# A nanobody against a DUF3954 domain-containing protein

The target is a DUF3954 domain-containing protein from Bacillaceae.

Target sequence: MVKTNIENMTAEIDLMKNCLYVVKDGQITAVSAPVSGYGEYTAIWKDGKVLDILKNERVRLMGQEAI

Starting nanobody, numbered sequentially along the chain: DVQLVESGGGLVQAGGSLRVSCAASGRTSSIDSMGWFRQAPGKEREFVAAIIVSSGSTYYADSVKGRFTISRDSAKNTVYLQMNSLKPEDTAVYYCAAISVIEGDEDVPLTVTFYWGQGTQVTVSS

This is the structural model for those sequences.
Amino acid sequence: MVKTNIENMTAEIDLMKNCLYVVKDGQITAVSAPVSGYGEYTAIWKDGKVLDILKNERVRLMGQEAI
Amino acid sequence: DVQLVESGGGLVQAGGSLRVSCAASGRTSSIDSMGWFRQAPGKEREFVAAIIVSSGSTYYADSVKGRFTISRDSAKNTVYLQMNSLKPEDTAVYYCAAISVIEGDEDVPLTVTFYWGQGTQVTVSS
């Protein structure tokens, strides 16, 4: 639950939640971690503002010598 | 998205009264709070009053306490600012503001957005 304050134009974020927060033009968006827990997120900027978040998820494969 | 449209601004003599309105449309169910800011020429935009949608609780800047009253008509998604005992220093463009909160889930991210109206001019003459 995000607490907001319209007088100060702020929002409080939960420090116990792991995510990427993006702030742009009076908006905060929480971008969740990759489901696998591993990955790379790239921020694409235009005119000093975040345009896109490109998500690359890594999946570690279980190594088995089979056949 | 949310759209905010102000109305009711105008010219009034000092000591008089004026009521401004802000109608919200669009995704209004996500609105957490609404309020009013004002900006005089050459000054920063300042907070005036706010109302929390869920509780009806109201908040006021010290400079307007006792003179201004914010209220909300939930059926019309409209907030009002009743301004009494107006002073020349109340002259400003009055902006409606809203905070939208989309709590989000795995498919929809948590998003908090501040929305502004285009403003309505209030001029208080001495």

All structures and binding outcomes here are computed predictions, and none comes from an experiment.

## The surface around target Ile6 and the CDR3 strand

The binder's Ala98 grazes target Ile6, while its Thr113 packs and hydrogen-bonds with target Gln27. Which way does predicted binding move with Ala98Tyr and Thr113Ser? It stays about flat. Tyr98 only brushes target Met9, and Ser113 keeps the hydrogen bond but loses the packing. The starting sequence remains the working design, which changes only when a variant improves on it.

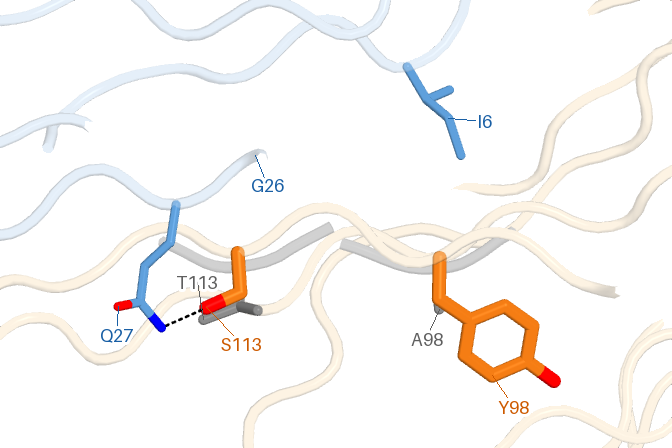
Thr113Ser and Ala98Tyr near target Ile6, Gly26 and Gln27, with old side chains gray, new ones orange and target residues blue. The close-ups each come from a single predicted structure, whose polar contacts are dashed; only those that persist from model to model count as bonds in the text.

In CDR1, Ser33 lightly touches target Thr4 and Ile6, and Gly35 grazes the same isoleucine. With Ser33Met and Gly35Pro, would you expect a stronger or weaker binder? Far weaker, and the model finds no convincing way to dock it. Proline restricts the backbone and removes an amide hydrogen, which may disturb the fold, though methionine could also contribute.

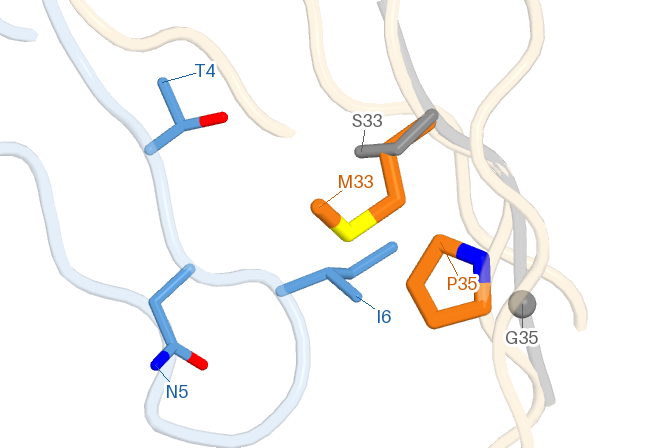
Ser33Met and Gly35Pro laid onto the earlier pose, beside target Thr4, Asn5 and Ile6.

Ile99, in CDR3, rests against target Thr4 and Ile6, near Gly35. Are Gly35Phe and Ile99Leu bad news for predicted binding? Yes, very bad, and no reliable complex emerges. A phenyl ring may need more room than the glycine site offers, but the replacements cannot be judged separately.

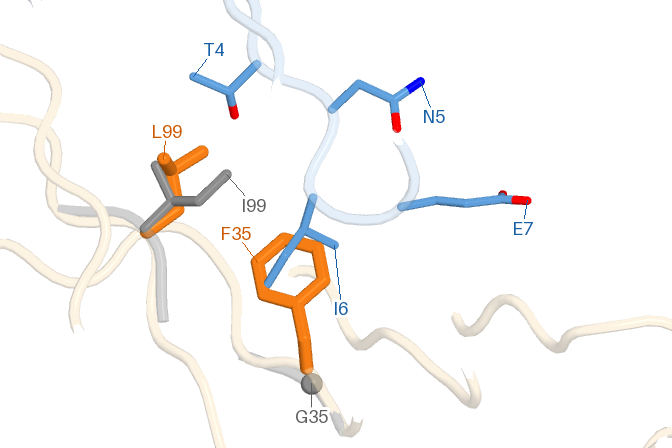
Ile99Leu and Gly35Phe laid onto the earlier pose, beside target Thr4, Ile6 and Glu7.

Take Ile99 again, along with Thr111, which lies against target Gln27. For Ile99Tyr with Thr111Ile, what is the direction of any computed change? There is essentially none. Tyr99 adds packing on target Asn5 and Met9 and hydrogen-bonds to the backbone of Met9 and Thr10, while Ile111 still meets Gln27. Elsewhere CDR3 gains target Met1 and Ser32 but loses packing on Thr29 and Ala30, so the changes may cancel.

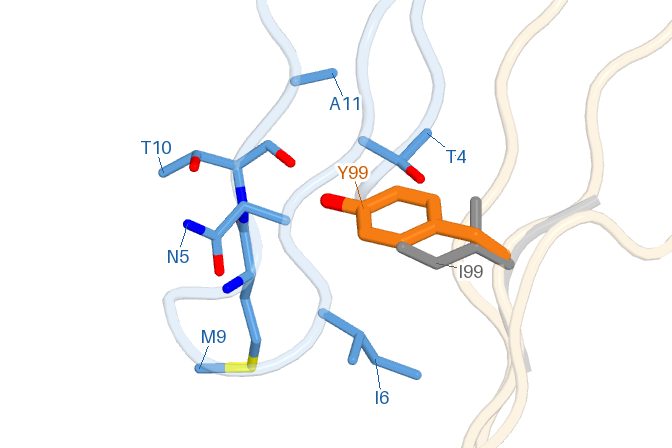
Ile99Tyr among target Thr4, Asn5, Ile6, Met9 and Thr10.

Ala50, in CDR2, just reaches target Ile6. The binder's Phe114 packs on target Met9 and Thr10 and forms a backbone hydrogen bond with Gly26. How do Ala50Trp and Phe114Ile alter the modelled interaction? It is greatly diminished, leaving no trustworthy pose. Tryptophan could crowd the interface, and isoleucine may be a poor substitute for a flat ring.

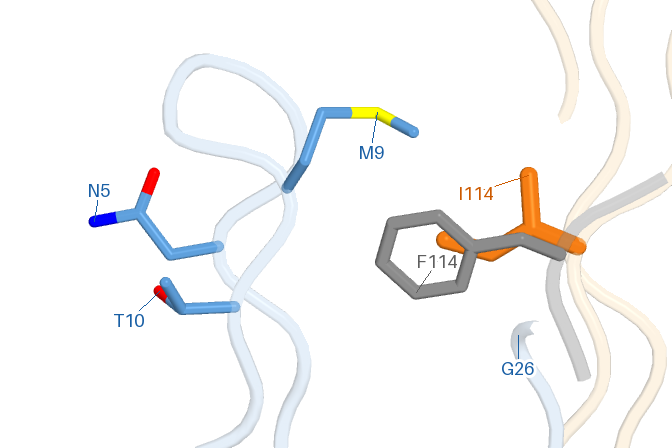
Phe114Ile beside target Met9, Thr10 and Gly26.

Gly35 has only its faint contact with target Ile6, and the binder's Glu103 skims target Met1 and Val2. Where does predicted binding go with Gly35Val and Glu103Arg? It hardly moves. Val35 packs on Ile6, suggesting room for a modest side chain, while Arg103 finds no lasting partner. Packing grows around target Met9, but the binder's Asp32 loses its hydrogen bond to target Thr4.

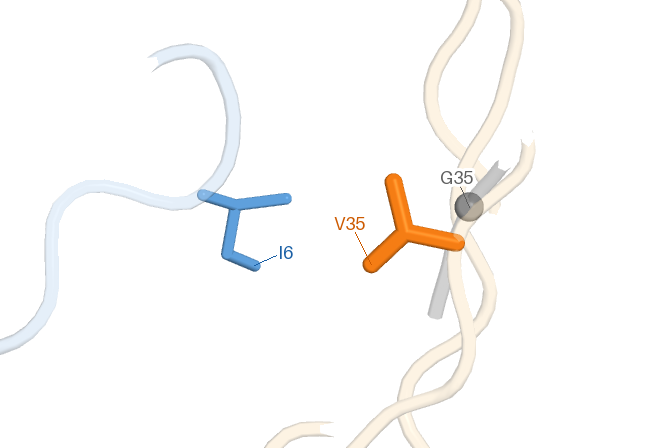
Gly35Val next to target Ile6.

## CDR3 along the target's strand, and nearby CDR1

Beside Thr111 and its contact with target Gln27, Val112 packs on target Val2 and Ile28 and pairs backbones with the latter. Would you call Thr111Asp with Val112Asp a stronger or weaker binder in the model? Much weaker, with no credible placement on the target. Burying a carboxylate among hydrophobic side chains is probably costly, and aspartate is also a poor strand former.

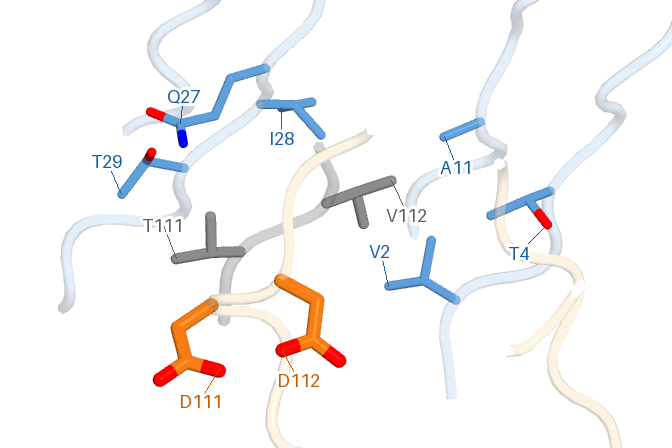
Val112Asp and Thr111Asp laid onto the earlier pose, near target Val2, Gln27, Ile28 and Thr29.

The binder's Pro109 sits against target Thr29, and Thr113 holds target Gln27. Are Pro109Asp and Thr113Gln bad news for predicted binding? No, they are good news, and both enter the working design. Asp109 forms a salt bridge with target Lys17 and a backbone hydrogen bond with Ala30. Gln113 keeps Gln27 and also bonds to the target backbone at Asp25 and Gly26. Freeing the backbone from proline may improve strand pairing, and glutamine reaches farther, so either could account for the gain.

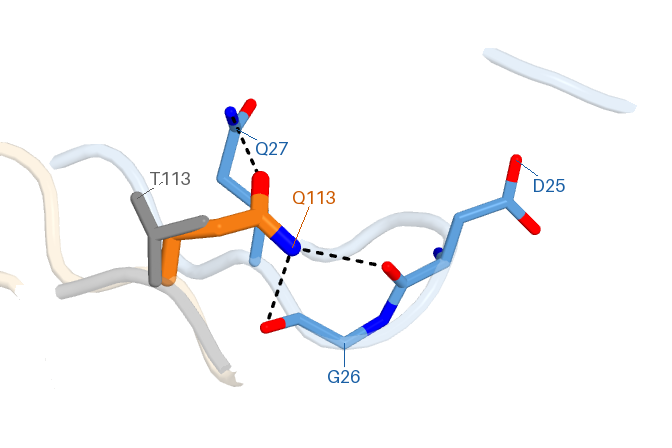
Thr113Gln beside target Asp25, Gly26 and Gln27.

In this working design Ser33 packs on target Ile6, while Gly104 has no persistent contact. In which direction, if any, do Ser33Tyr and Gly104Asn shift computed binding? Downward. Tyr33 still meets Ile6 and Asn104 stays unengaged, so the contacts do not explain the decline.

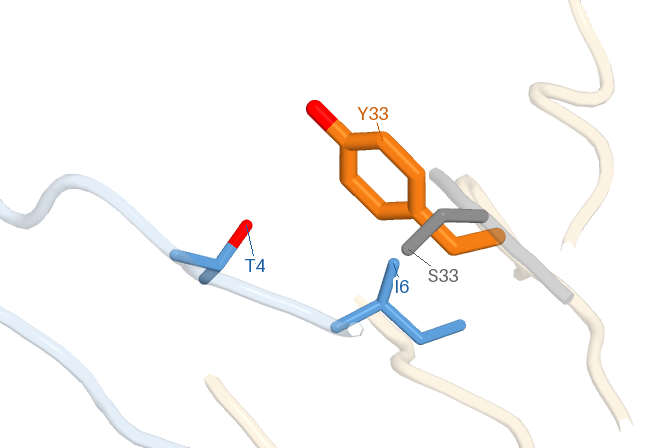
Ser33Tyr near target Thr4 and Ile6.

Ile99 now touches target Thr4, Ile6 and Met9, and Asp109 has its bonds to target Lys17 and Ala30. What do Ile99Phe and Asp109Pro do to the predicted interaction? They diminish it sharply, and no dependable pose remains. Proline gives up the charge and the backbone amide hydrogen. Yet the starting design docks with Pro109, and an earlier variant tolerates Tyr99, so the combination may be at fault.

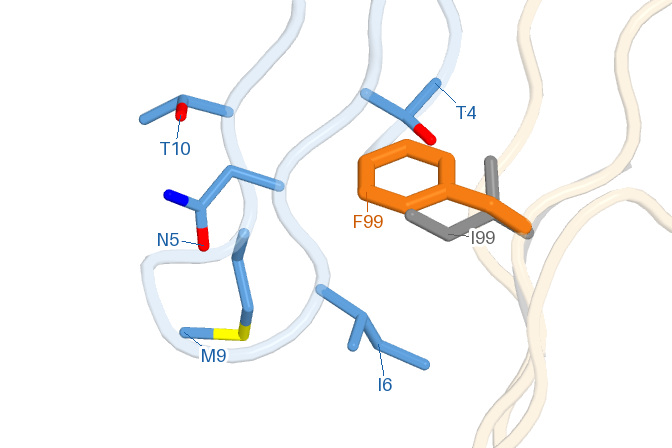
Ile99Phe among target Thr4, Ile6 and Met9.

## The aromatic site at target Met9 and Thr10

The binder's Val108 leans on target Thr29, and Phe114 covers target Met9 and Thr10. Which way does predicted binding move with Val108Met and Phe114Leu? Steeply downward. Met108 keeps Thr29, and Leu114 retains Met9 and the backbone bond to Gly26 but loses Thr10. The binder's Ala97 also comes off target Met9. Leucine may fill this site less well than phenylalanine.

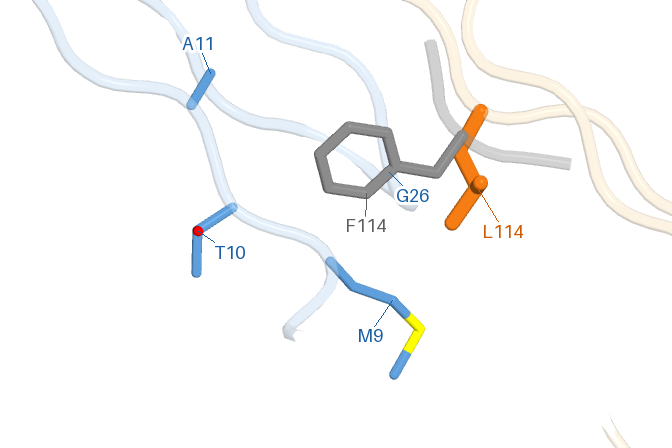
Phe114Leu beside target Met9, Thr10 and Gly26.

The binder's Asp107 makes a salt bridge with target Lys55, plus backbone hydrogen bonds there and at Ser32. If it changes together with Phe114, as Asp107His and Phe114Tyr, is the binder expected to be stronger or weaker? Far weaker. His107 keeps the hydrogen bonds but loses the salt bridge. Tyr114 preserves the packing and adds bonds to the target backbone at Thr10 and Ala11, while Gln113 loses its bond to target Gly26. The missing charge, an awkwardly accommodated hydroxyl, or both could outweigh the new bonds.

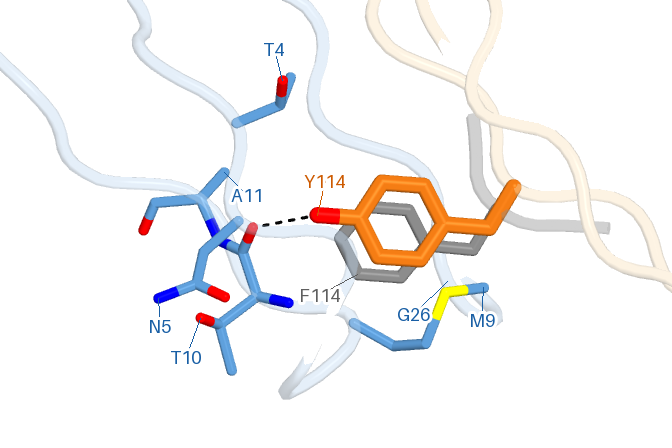
Phe114Tyr near target Met9, Thr10, Ala11 and Gly26.

Ile99 and Phe114 both press on target Met9. Is the pairing of Ile99His and Phe114Thr bad news for modelled binding? Yes, severely so, and the complex can no longer be placed with confidence. Making both residues more polar probably strips away hydrophobic packing at the heart of the interface.

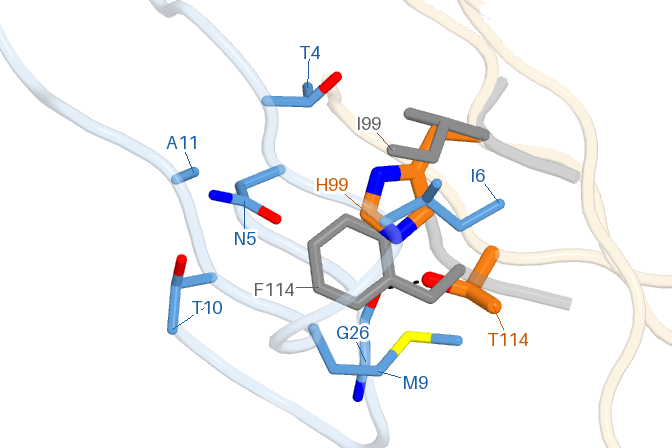
Ile99His and Phe114Thr around target Thr4, Ile6, Met9 and Thr10.

## The target's N-terminus and the flanks of the interface

Glu103 has no stable contact in the working design, while Leu110 packs on target Val2 and pairs backbones with Ala30. For Glu103Tyr with Leu110Phe, what is the direction of any predicted change? Upward, and both are carried forward. Tyr103 packs on target Met1 and Val2 and hydrogen-bonds to the backbone of Val2. Phe110 keeps the leucine's contacts and adds packing on target Tyr21 and Ala30. The rings plausibly cover hydrophobic surface that was underused, though their shares are unknown.

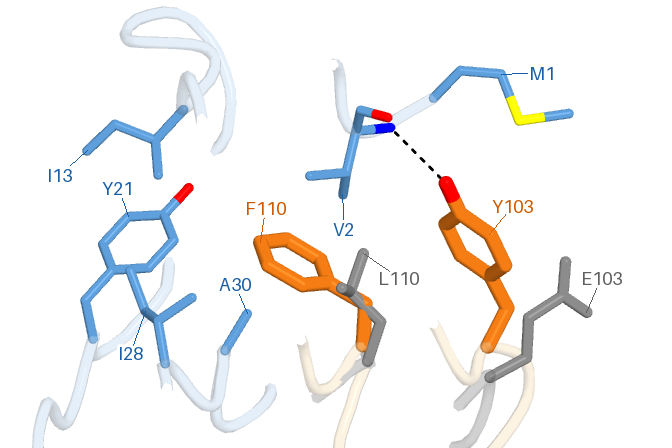
Leu110Phe and Glu103Tyr near target Met1, Val2, Tyr21 and Ala30.

The binder's Asp32 hydrogen-bonds to target Thr4, while Tyr115 makes no consistent contact. How do Asp32Glu and Tyr115Arg alter the computed interaction? They enhance it, and both join the working design. Glu32 loses the bond and merely brushes Thr4. Arg115 bonds to the backbone of target Asp25, as Gln113 lets go of it, and Ala97 and Ile99 pack on target Met9. Arginine's reach and positive charge may suit this acidic loop residue, although no salt bridge appears.

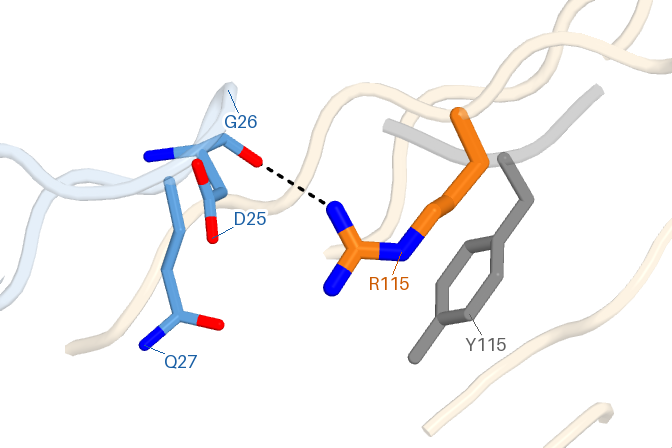
Tyr115Arg beside target Asp25, Gly26 and Gln27.

Glu32 now has that light touch on target Thr4, and Thr111 still lies against target Gln27. Where does predicted binding go with Glu32Met and Thr111Asp? A long way down. Met32 is disengaged, while Asp111 keeps its packing and adds hydrogen bonds to target Gln27 and Thr29. Packing on target Met9 thins. Both variants with Asp111 fare badly and the one with Ile111 holds level, hinting that this strand position prefers an uncharged, beta-branched residue.

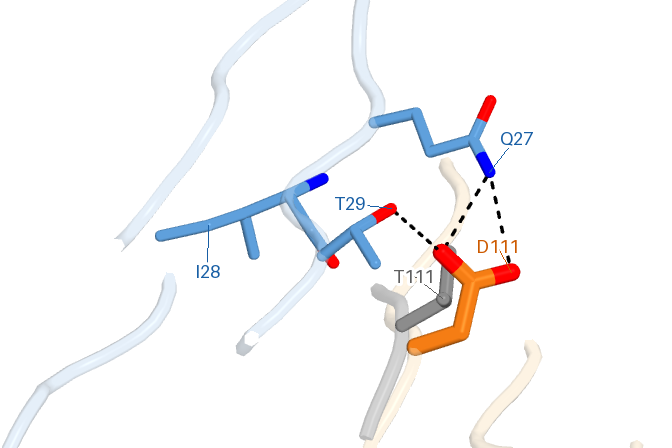
Thr111Asp beside target Gln27, Ile28 and Thr29.

Consider Glu32 again, with Ile99, which spans target Thr4, Ile6 and Met9. Would you expect Glu32Trp and Ile99Val to give a stronger or weaker binder? Weaker. Trp32 packs on target Val2, but Tyr103 loses its hydrogen bond there. Val99 no longer reaches target Met9, and the binder's Phe37 and Ala97 lose it too. Valine may be too short, or tryptophan may disturb its neighbours.

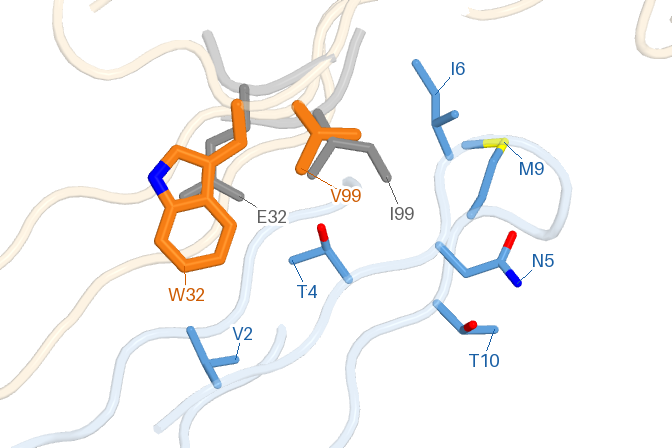
Ile99Val and Glu32Trp near target Val2, Thr4, Ile6 and Met9.

Ile99 has those same partners, and Arg115 holds the backbone of target Asp25. Are Ile99Leu and Arg115Tyr bad news for predicted binding? Yes, it declines. Leu99 keeps target Thr4 and Ile6 but misses Met9, Tyr115 has no regular partner, and Phe114 slips off target Thr10 and Ala11. Leucine's different branching and the lost hydrogen bond are both plausible causes.

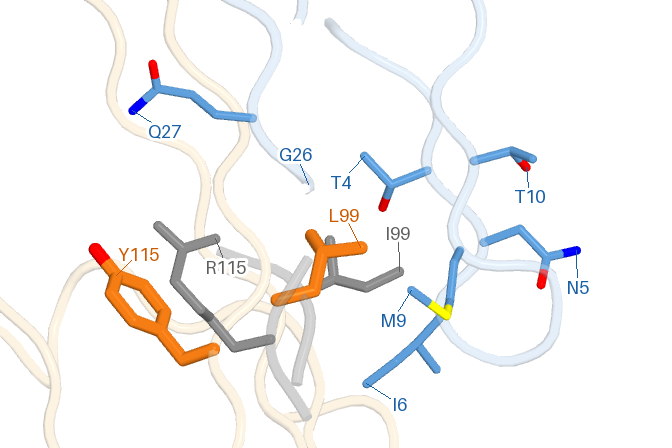
Ile99Leu and Arg115Tyr near target Thr4, Ile6, Met9 and Gly26.

## What this target wants

The best design carries Asp32Glu, Glu103Tyr, Pro109Asp, Leu110Phe, Thr113Gln and Tyr115Arg. It is predicted to bind far better than the start, with moderate confidence in its modelled interface.

Its sequence: DVQLVESGGGLVQAGGSLRVSCAASGRTSSIESMGWFRQAPGKEREFVAAIIVSSGSTYYADSVKGRFTISRDSAKNTVYLQMNSLKPEDTAVYYCAAISVIYGDEDVDFTVQFRWGQGTQVTVSS

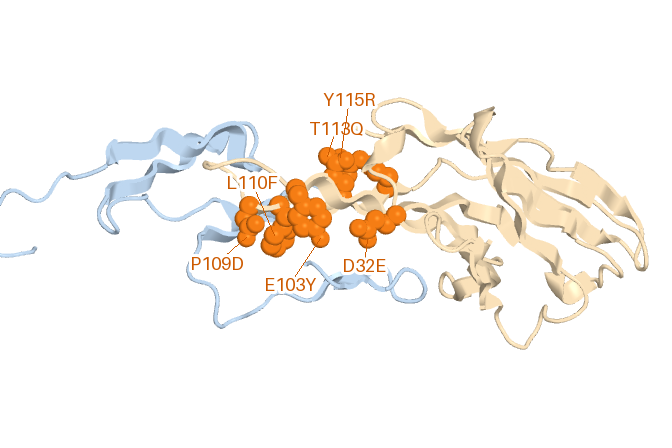
The whole final complex, with the target pale blue, the binder pale orange and side chains that differ from the start as orange spheres.

The predictions favor a CDR3 that pairs its backbone with target Gly26, Ile28, Ala30 and Ser32, supported by hydrophobic side chains. Phe114 and Ile99 cover the region around target Met9, helped by Ala97 and the framework's Phe37 and Trp116. Val112 meets target Val2 and Ile28, while aromatic residues at binder positions 103 and 110 cover target Met1, Val2 and Tyr21.

Around that core, the models favor polar residues: Gln113 at target Gln27, Arg115 at the Asp25 backbone and Asp107 opposite Lys55. Asp109 ends up contributing a backbone bond, without its earlier salt bridge.

Since replacements come in pairs, the cautions are inferences. The predictions argue against replacing Phe114, shortening Ile99 or swapping it for leucine, placing aspartate at binder positions 111 or 112, and putting proline or large side chains at 33, 35 and 50, near target Ile6. Extra hydrogen bonds alone do not ensure better predicted binding.